Scientist: How does a nanobody grip a helix with exposed greasy side chains, flanked by arginines and a loop offering bare backbone? That is the problem at this site on ribosome-binding factor A from Cardinium.

The target sequence is MVQATHAIKIKQMAKLVQRELGILFLIETARLFGGAVISVTTVDLSSDLSLAKVYLSFSLNEEQATLLQKIDGHKSTMRRLLGKRVAGKMHKIPNLKFIIDRSVMQGARVTALIDQLEAD

The starting nanobody is EVQLVESGGGLVQAGGSLRLSCAASGSNFSESVNRWYRQAPGKQRELVASIVPDGSTFYVDSVKGRFTISRDNAENTLYLQMNSLKPEDTAVYYCWDVDVVLSLKQYWGQGTQVTVSS

Colleague: Its CDR1 and CDR3 loops cover target Ile23, Leu26 and Ile27, while CDR2 and the framework reach toward Ala30, Gly35 and Leu60. Numbering is sequential along each chain, with no antibody scheme. All structures and effects here come from computation, not experiment.

Scientist: In CDR3, Val101 makes a backbone hydrogen bond to target Arg19, which Leu102 only grazes. Would Val101 to Leu with Leu102 to Ile leave binding unaffected?

Colleague: Yes, essentially, in the prediction. Both new residues bond to Arg19 through their backbones, which probably depends little on the side chain.

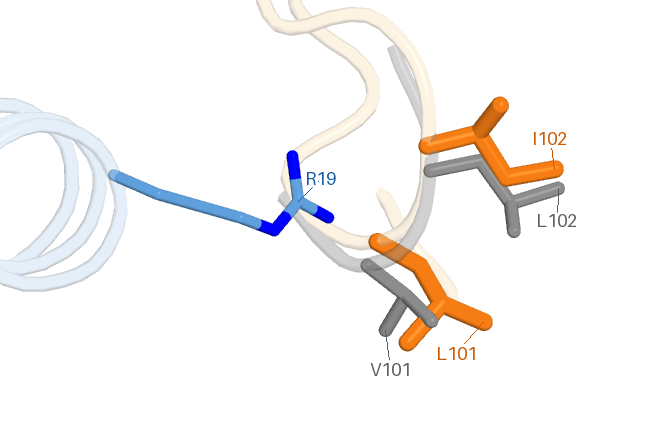
Val101 to Leu and Leu102 to Ile beside target Arg19, with old side chains gray, new ones orange and target residues blue. These views use one predicted model apiece and draw its polar contacts as dashes; the text follows the consensus of the predictions, so the two can differ.

Scientist: Arg35 in CDR1 bonds to the backbone of target Leu26, and Val100 in CDR3 rests against Ile23 and Leu26. With Arg35 to Trp and Val100 to Phe, does the nanobody hold on as well?

Colleague: No, it is predicted to hold far less well, with no reliable placement. The rings may crowd the helix, but neither can be blamed individually.

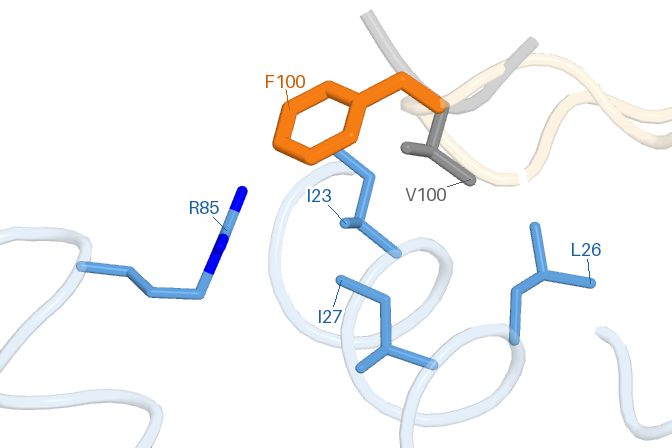
Val100 to Phe, overlaid on the earlier pose, with target Ile23, Leu26, Ile27 and Arg85.

Scientist: Val33 in CDR1 touches target Leu26 and Ile27, and Trp96 in CDR3 also meets Leu26. Does Val33 to Leu with Trp96 to Gly gain or lose affinity?

Colleague: It loses much of its predicted affinity, and the pose becomes uncertain. Removing the indole could leave a hollow beside Leu26, though the longer leucine may also interfere.

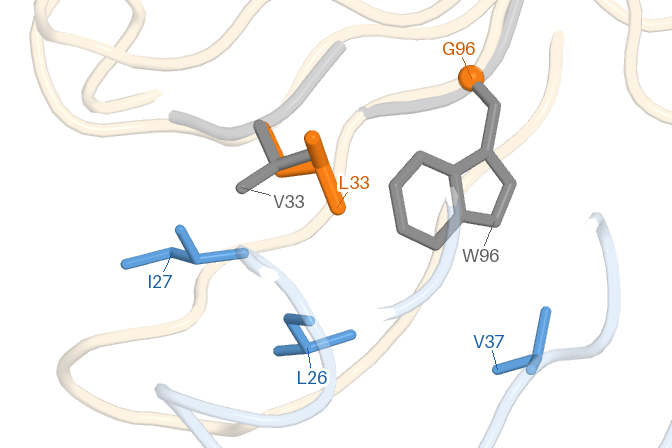
Val33 to Leu and Trp96 to Gly, overlaid on the earlier pose, with target Leu26, Ile27 and Val37.

Scientist: Take Leu102 to Glu, where the leucine skims target Arg19. Which binds more tightly, this variant or the working design?

Colleague: They look equivalent in the model. Glu102 bonds to Arg19 through its backbone, and the opposite charges bring no evident benefit, perhaps because this edge is exposed to water.

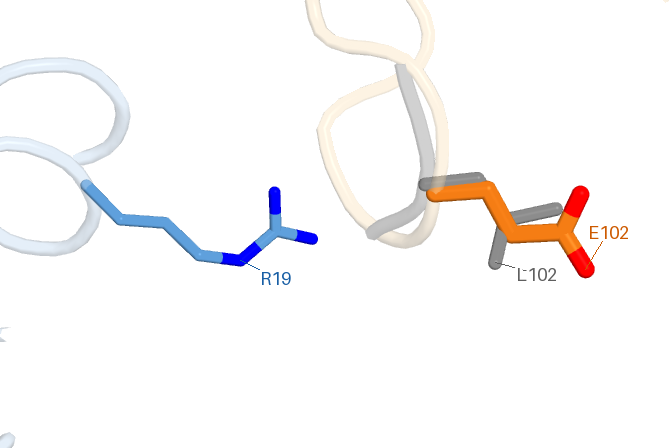
Leu102 to Glu beside target Arg19.

Scientist: Leu104 in CDR3 leans on target Ile23. Is binding indifferent to Leu104 to Gly?

Colleague: No, predicted binding drops. Gly104 has no lasting contact, and Val33 and framework Gln44 lose target Leu26 and Glu62, respectively. New hydrogen bonds to target Thr29 and Asn61 apparently cannot replace the hydrophobic cover.

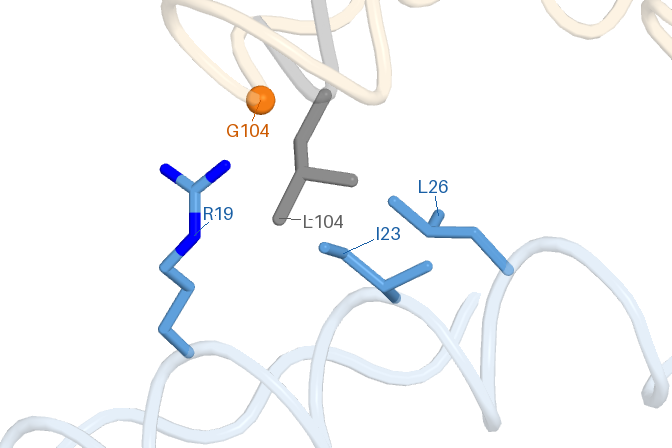
Leu104 to Gly with target Arg19, Ile23 and Leu26.

Scientist: Next come Arg35 to Gln, at the bond to target Leu26, and Phe58 to Val, where a CDR2 ring lies against target Ala30 and Arg31. Is the grip maintained?

Colleague: No, the modelled grip is far weaker, without a dependable pose. Both side chains shorten and may fall short of their partners, but their effects cannot be separated.

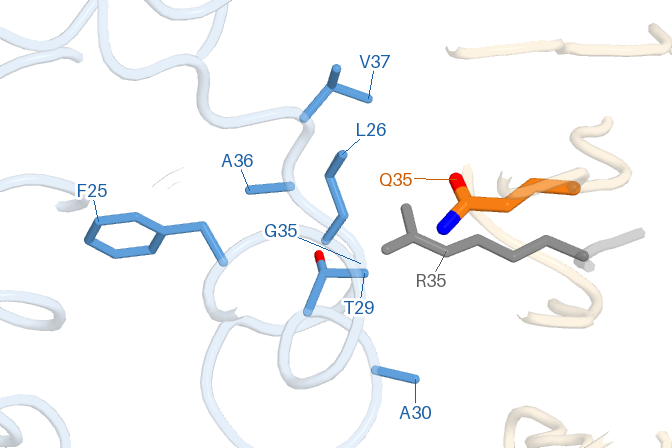
Arg35 to Gln with the target's Phe25 to Val37 region, including Leu26.

Scientist: Trp96 touches target Leu26, and Leu102 brushes Arg19. What happens to affinity with Trp96 to Leu and Leu102 to Glu?

Colleague: Predicted affinity falls. Leu96 only skims target Val37, and Glu102 has no stable contact. Binder Gln106 reaches Val37, but Val33 loses Ile27 and Leu104 loses Ile23. Since Glu102 alone is neutral, the missing indole is the likelier cause.

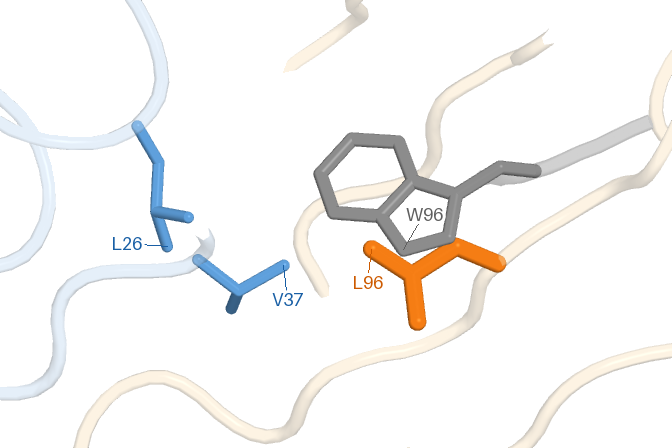
Trp96 to Leu with target Leu26 and Val37.

Scientist: Arg35 to Lys keeps the positive charge at the bond to target Leu26. How does it compare with the working design?

Colleague: The working design is predicted to bind far more tightly, and the variant finds no convincing pose. This lone substitution suggests that charge is insufficient. Arginine's longer reach and flat array of hydrogen-bond donors probably suit the backbone carbonyls here.

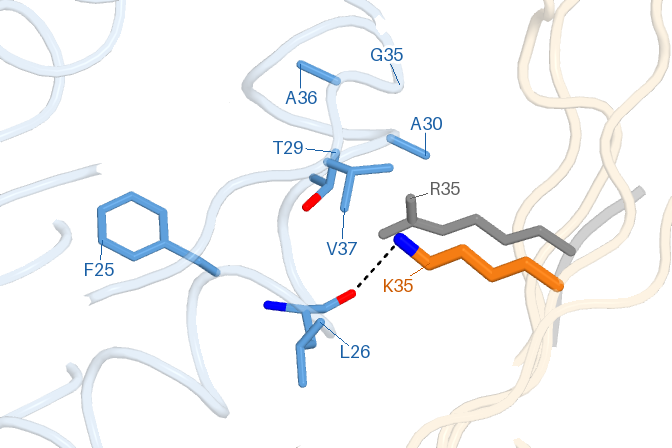
Arg35 to Lys with target Leu26, Ala36 and their neighbours.

Scientist: Val98 in CDR3 contacts target Leu26, while Leu102 sits at the fringe by Arg19. Would Val98 to Glu with Leu102 to Val leave binding unchanged?

Colleague: No, computed binding drops sharply, and the placement is unreliable. Position 102 has tolerated other substitutions, so I suspect the cost of putting a carboxylate against leucine.

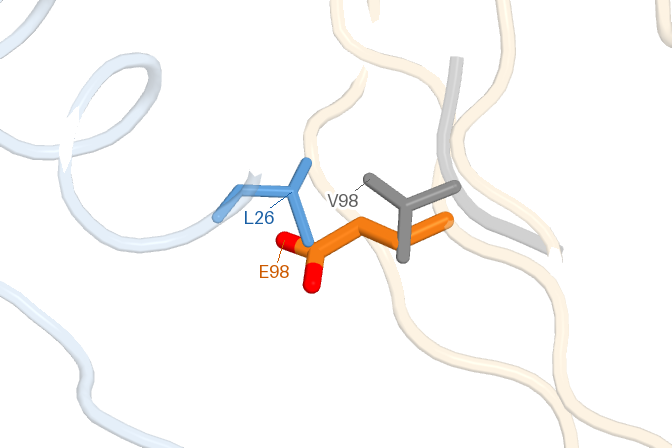
Val98 to Glu beside target Leu26.

Scientist: Val33 spans target Leu26 and Ile27, and Arg35 bonds to Leu26. Does the nanobody hold as well with Val33 to Met and Arg35 to Tyr?

Colleague: No, far less well in the prediction. Tyr35 keeps the bond and touches target Thr29, but Met33 retains only Ile27. Contacts from Val52 to Ile27, Phe58 to Arg31 and Gln44 to Glu62 disappear. Either substitution may shift the fit, so preserving that bond is not enough.

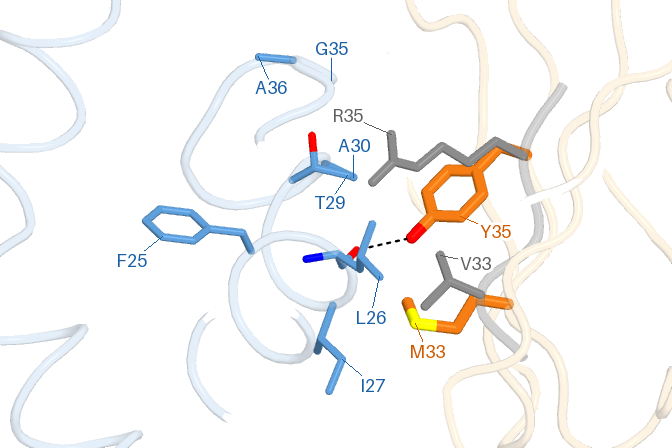
Arg35 to Tyr and Val33 to Met with target Leu26, Ile27, Thr29 and nearby residues.

Scientist: Val52 in CDR2 meets target Ile27, and Val98 meets Leu26. Is affinity gained or lost with Val52 to Leu and Val98 to Glu?

Colleague: Lost, according to the model. Leu52 hardly reaches Ile27 and Val33 loses it, although Gln106 gains a bond to target Ser39. Glu98 stays against Leu26, probably a poor chemical match. The contacts do not explain why this pair suffers less than the earlier Glu98 variant.

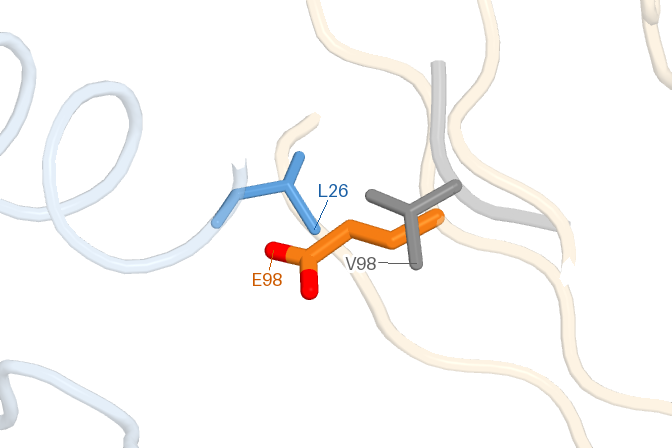
Val98 to Glu next to target Leu26.

Scientist: Trp96 and Leu104 cover target Leu26 and Ile23, respectively. Which binds better, the working design or Trp96 to Arg with Leu104 to Phe?

Colleague: The working design, by a wide predicted margin. The variant has no trustworthy pose. A charge beside Leu26 or a rigid ring beside Ile23 could each be responsible.

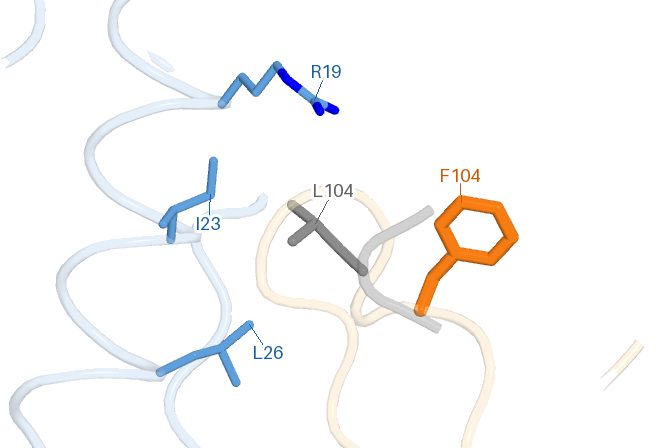
Leu104 to Phe, overlaid on the earlier pose, with target Arg19, Ile23 and Leu26.

Scientist: Val100 sits against target Ile23 and Leu26. Would Val100 to Leu leave binding as it is?

Colleague: No, predicted binding rises, and this becomes the working design. Leu100 keeps both contacts, reaches Ile27 and makes a backbone bond to Arg19, while Val101 loses its own. Leu104 now also touches target Gly22 and Leu26. The slightly longer side chain seems to fill the helix surface more completely.

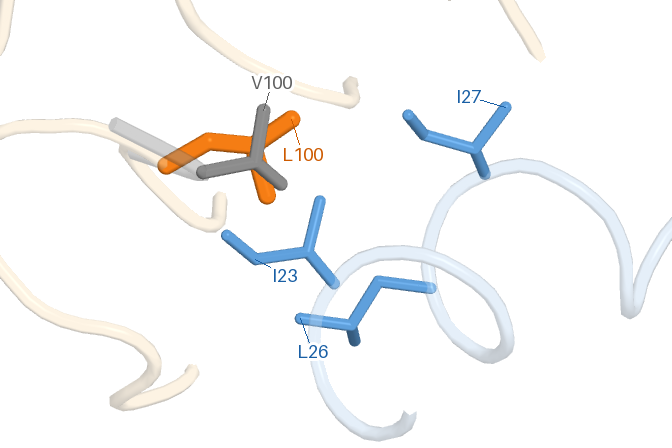
Val100 to Leu with target Ile23, Leu26 and Ile27.

Scientist: Phe58 lies against target Ala30 and Arg31, and Val101 now just brushes Arg19. With Phe58 to His and Val101 to Gly, is the hold as good?

Colleague: Yes, and predicted to be even better, so both carry forward. His58 keeps the ring contacts and bonds to the Ala30 backbone. Gly101 still grazes Arg19, Leu102 gains a backbone bond to it, and Gln44 loses target Glu62. The polar ring or a more flexible loop could account for the gain.

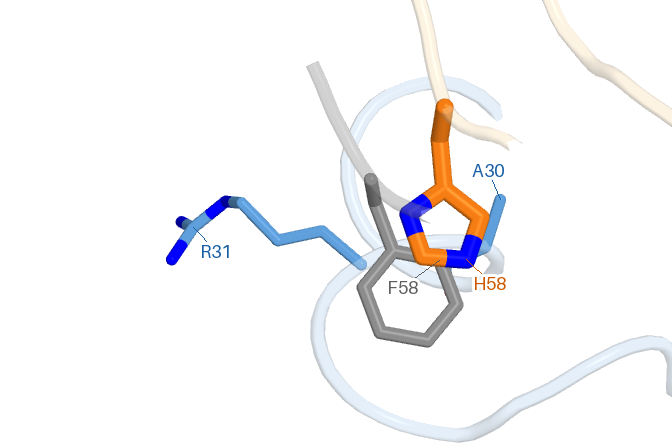
Phe58 to His with target Ala30 and Arg31.

Scientist: With His58 bonded to target Ala30 and Leu102 to Arg19, does His58 to Tyr plus Leu102 to Arg gain or lose affinity?

Colleague: Neither; predicted affinity is about the same, and the working design stays. Tyr58 keeps the contacts with Ala30 and Arg31 without the hydrogen bond, while Arg102 keeps the backbone bond. The histidine's bond may therefore be dispensable.

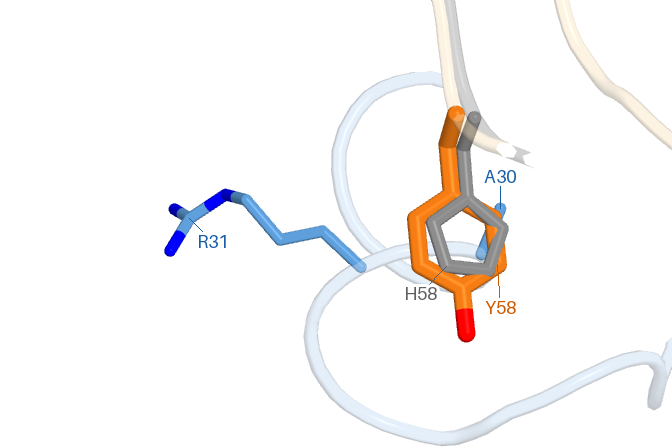
His58 to Tyr with target Ala30 and Arg31.

Scientist: Ser50 in CDR2 scarcely touches target Ala30, and Lys105 in CDR3 has no persistent contact. How does Ser50 to Trp with Lys105 to Tyr compare?

Colleague: The working design is predicted to bind much more tightly. Trp50 presses against Ala30, while Tyr105 stays unengaged. Contacts appear at target Ser59, Leu60 and Glu62, but Val33 and Val52 lose Ile27, and His58 loses its hydrogen bond. The indole may wedge the nanobody off the helix, though it is not tested alone.

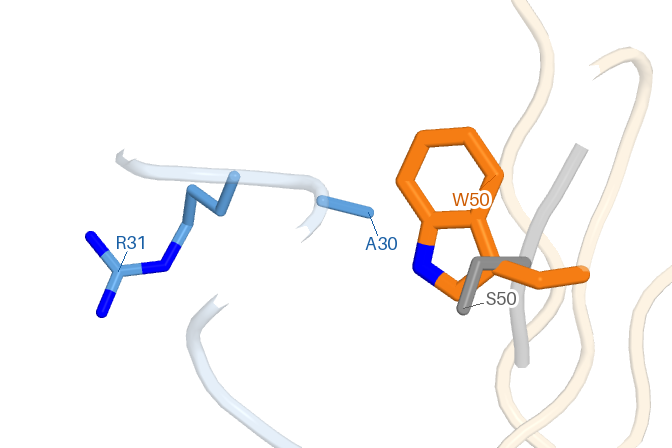
Ser50 to Trp with target Ala30 and Arg31.

Scientist: Which design comes out best overall?

Colleague: The one carrying Phe58 to His, Val100 to Leu and Val101 to Gly. It has a confidently modelled interface and far better predicted binding than the start.

Its sequence is EVQLVESGGGLVQAGGSLRLSCAASGSNFSESVNRWYRQAPGKQRELVASIVPDGSTHYVDSVKGRFTISRDNAENTLYLQMNSLKPEDTAVYYCWDVDLGLSLKQYWGQGTQVTVSS

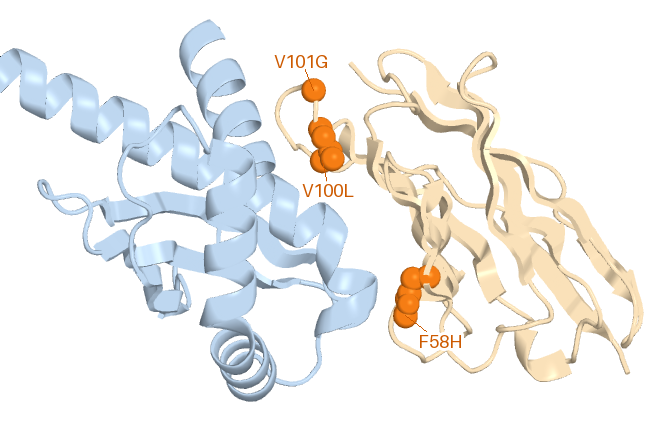
The final complex, with the target pale blue, the binder pale orange and the substituted side chains as orange spheres.

Scientist: So what does this target want from a binder?

Colleague: The predictions favor close hydrophobic cover over target Ile23, Leu26 and Ile27, supplied by binder Val33, Val52, Trp96, Val98, Leu100 and Leu104. They favor arginine at 35, which in the final design bonds to the backbones of target Leu26 and Ala36, and a ring at 58 against Ala30 and Arg31. Framework Tyr37, Leu47 and Trp108 complete the interface around target Gly35 and Leu60, though none is varied here. Binder positions 101 and 102 tolerate a range of side chains, probably because they meet Arg19 mainly through the backbone.

They argue against replacing Arg35, even with lysine, and against stripping the side chain from Leu104. Less certainly, because those substitutions come in pairs, they also disfavor shrinking Trp96, placing charge at 96 or 98, and adding bulk at 33 or 50.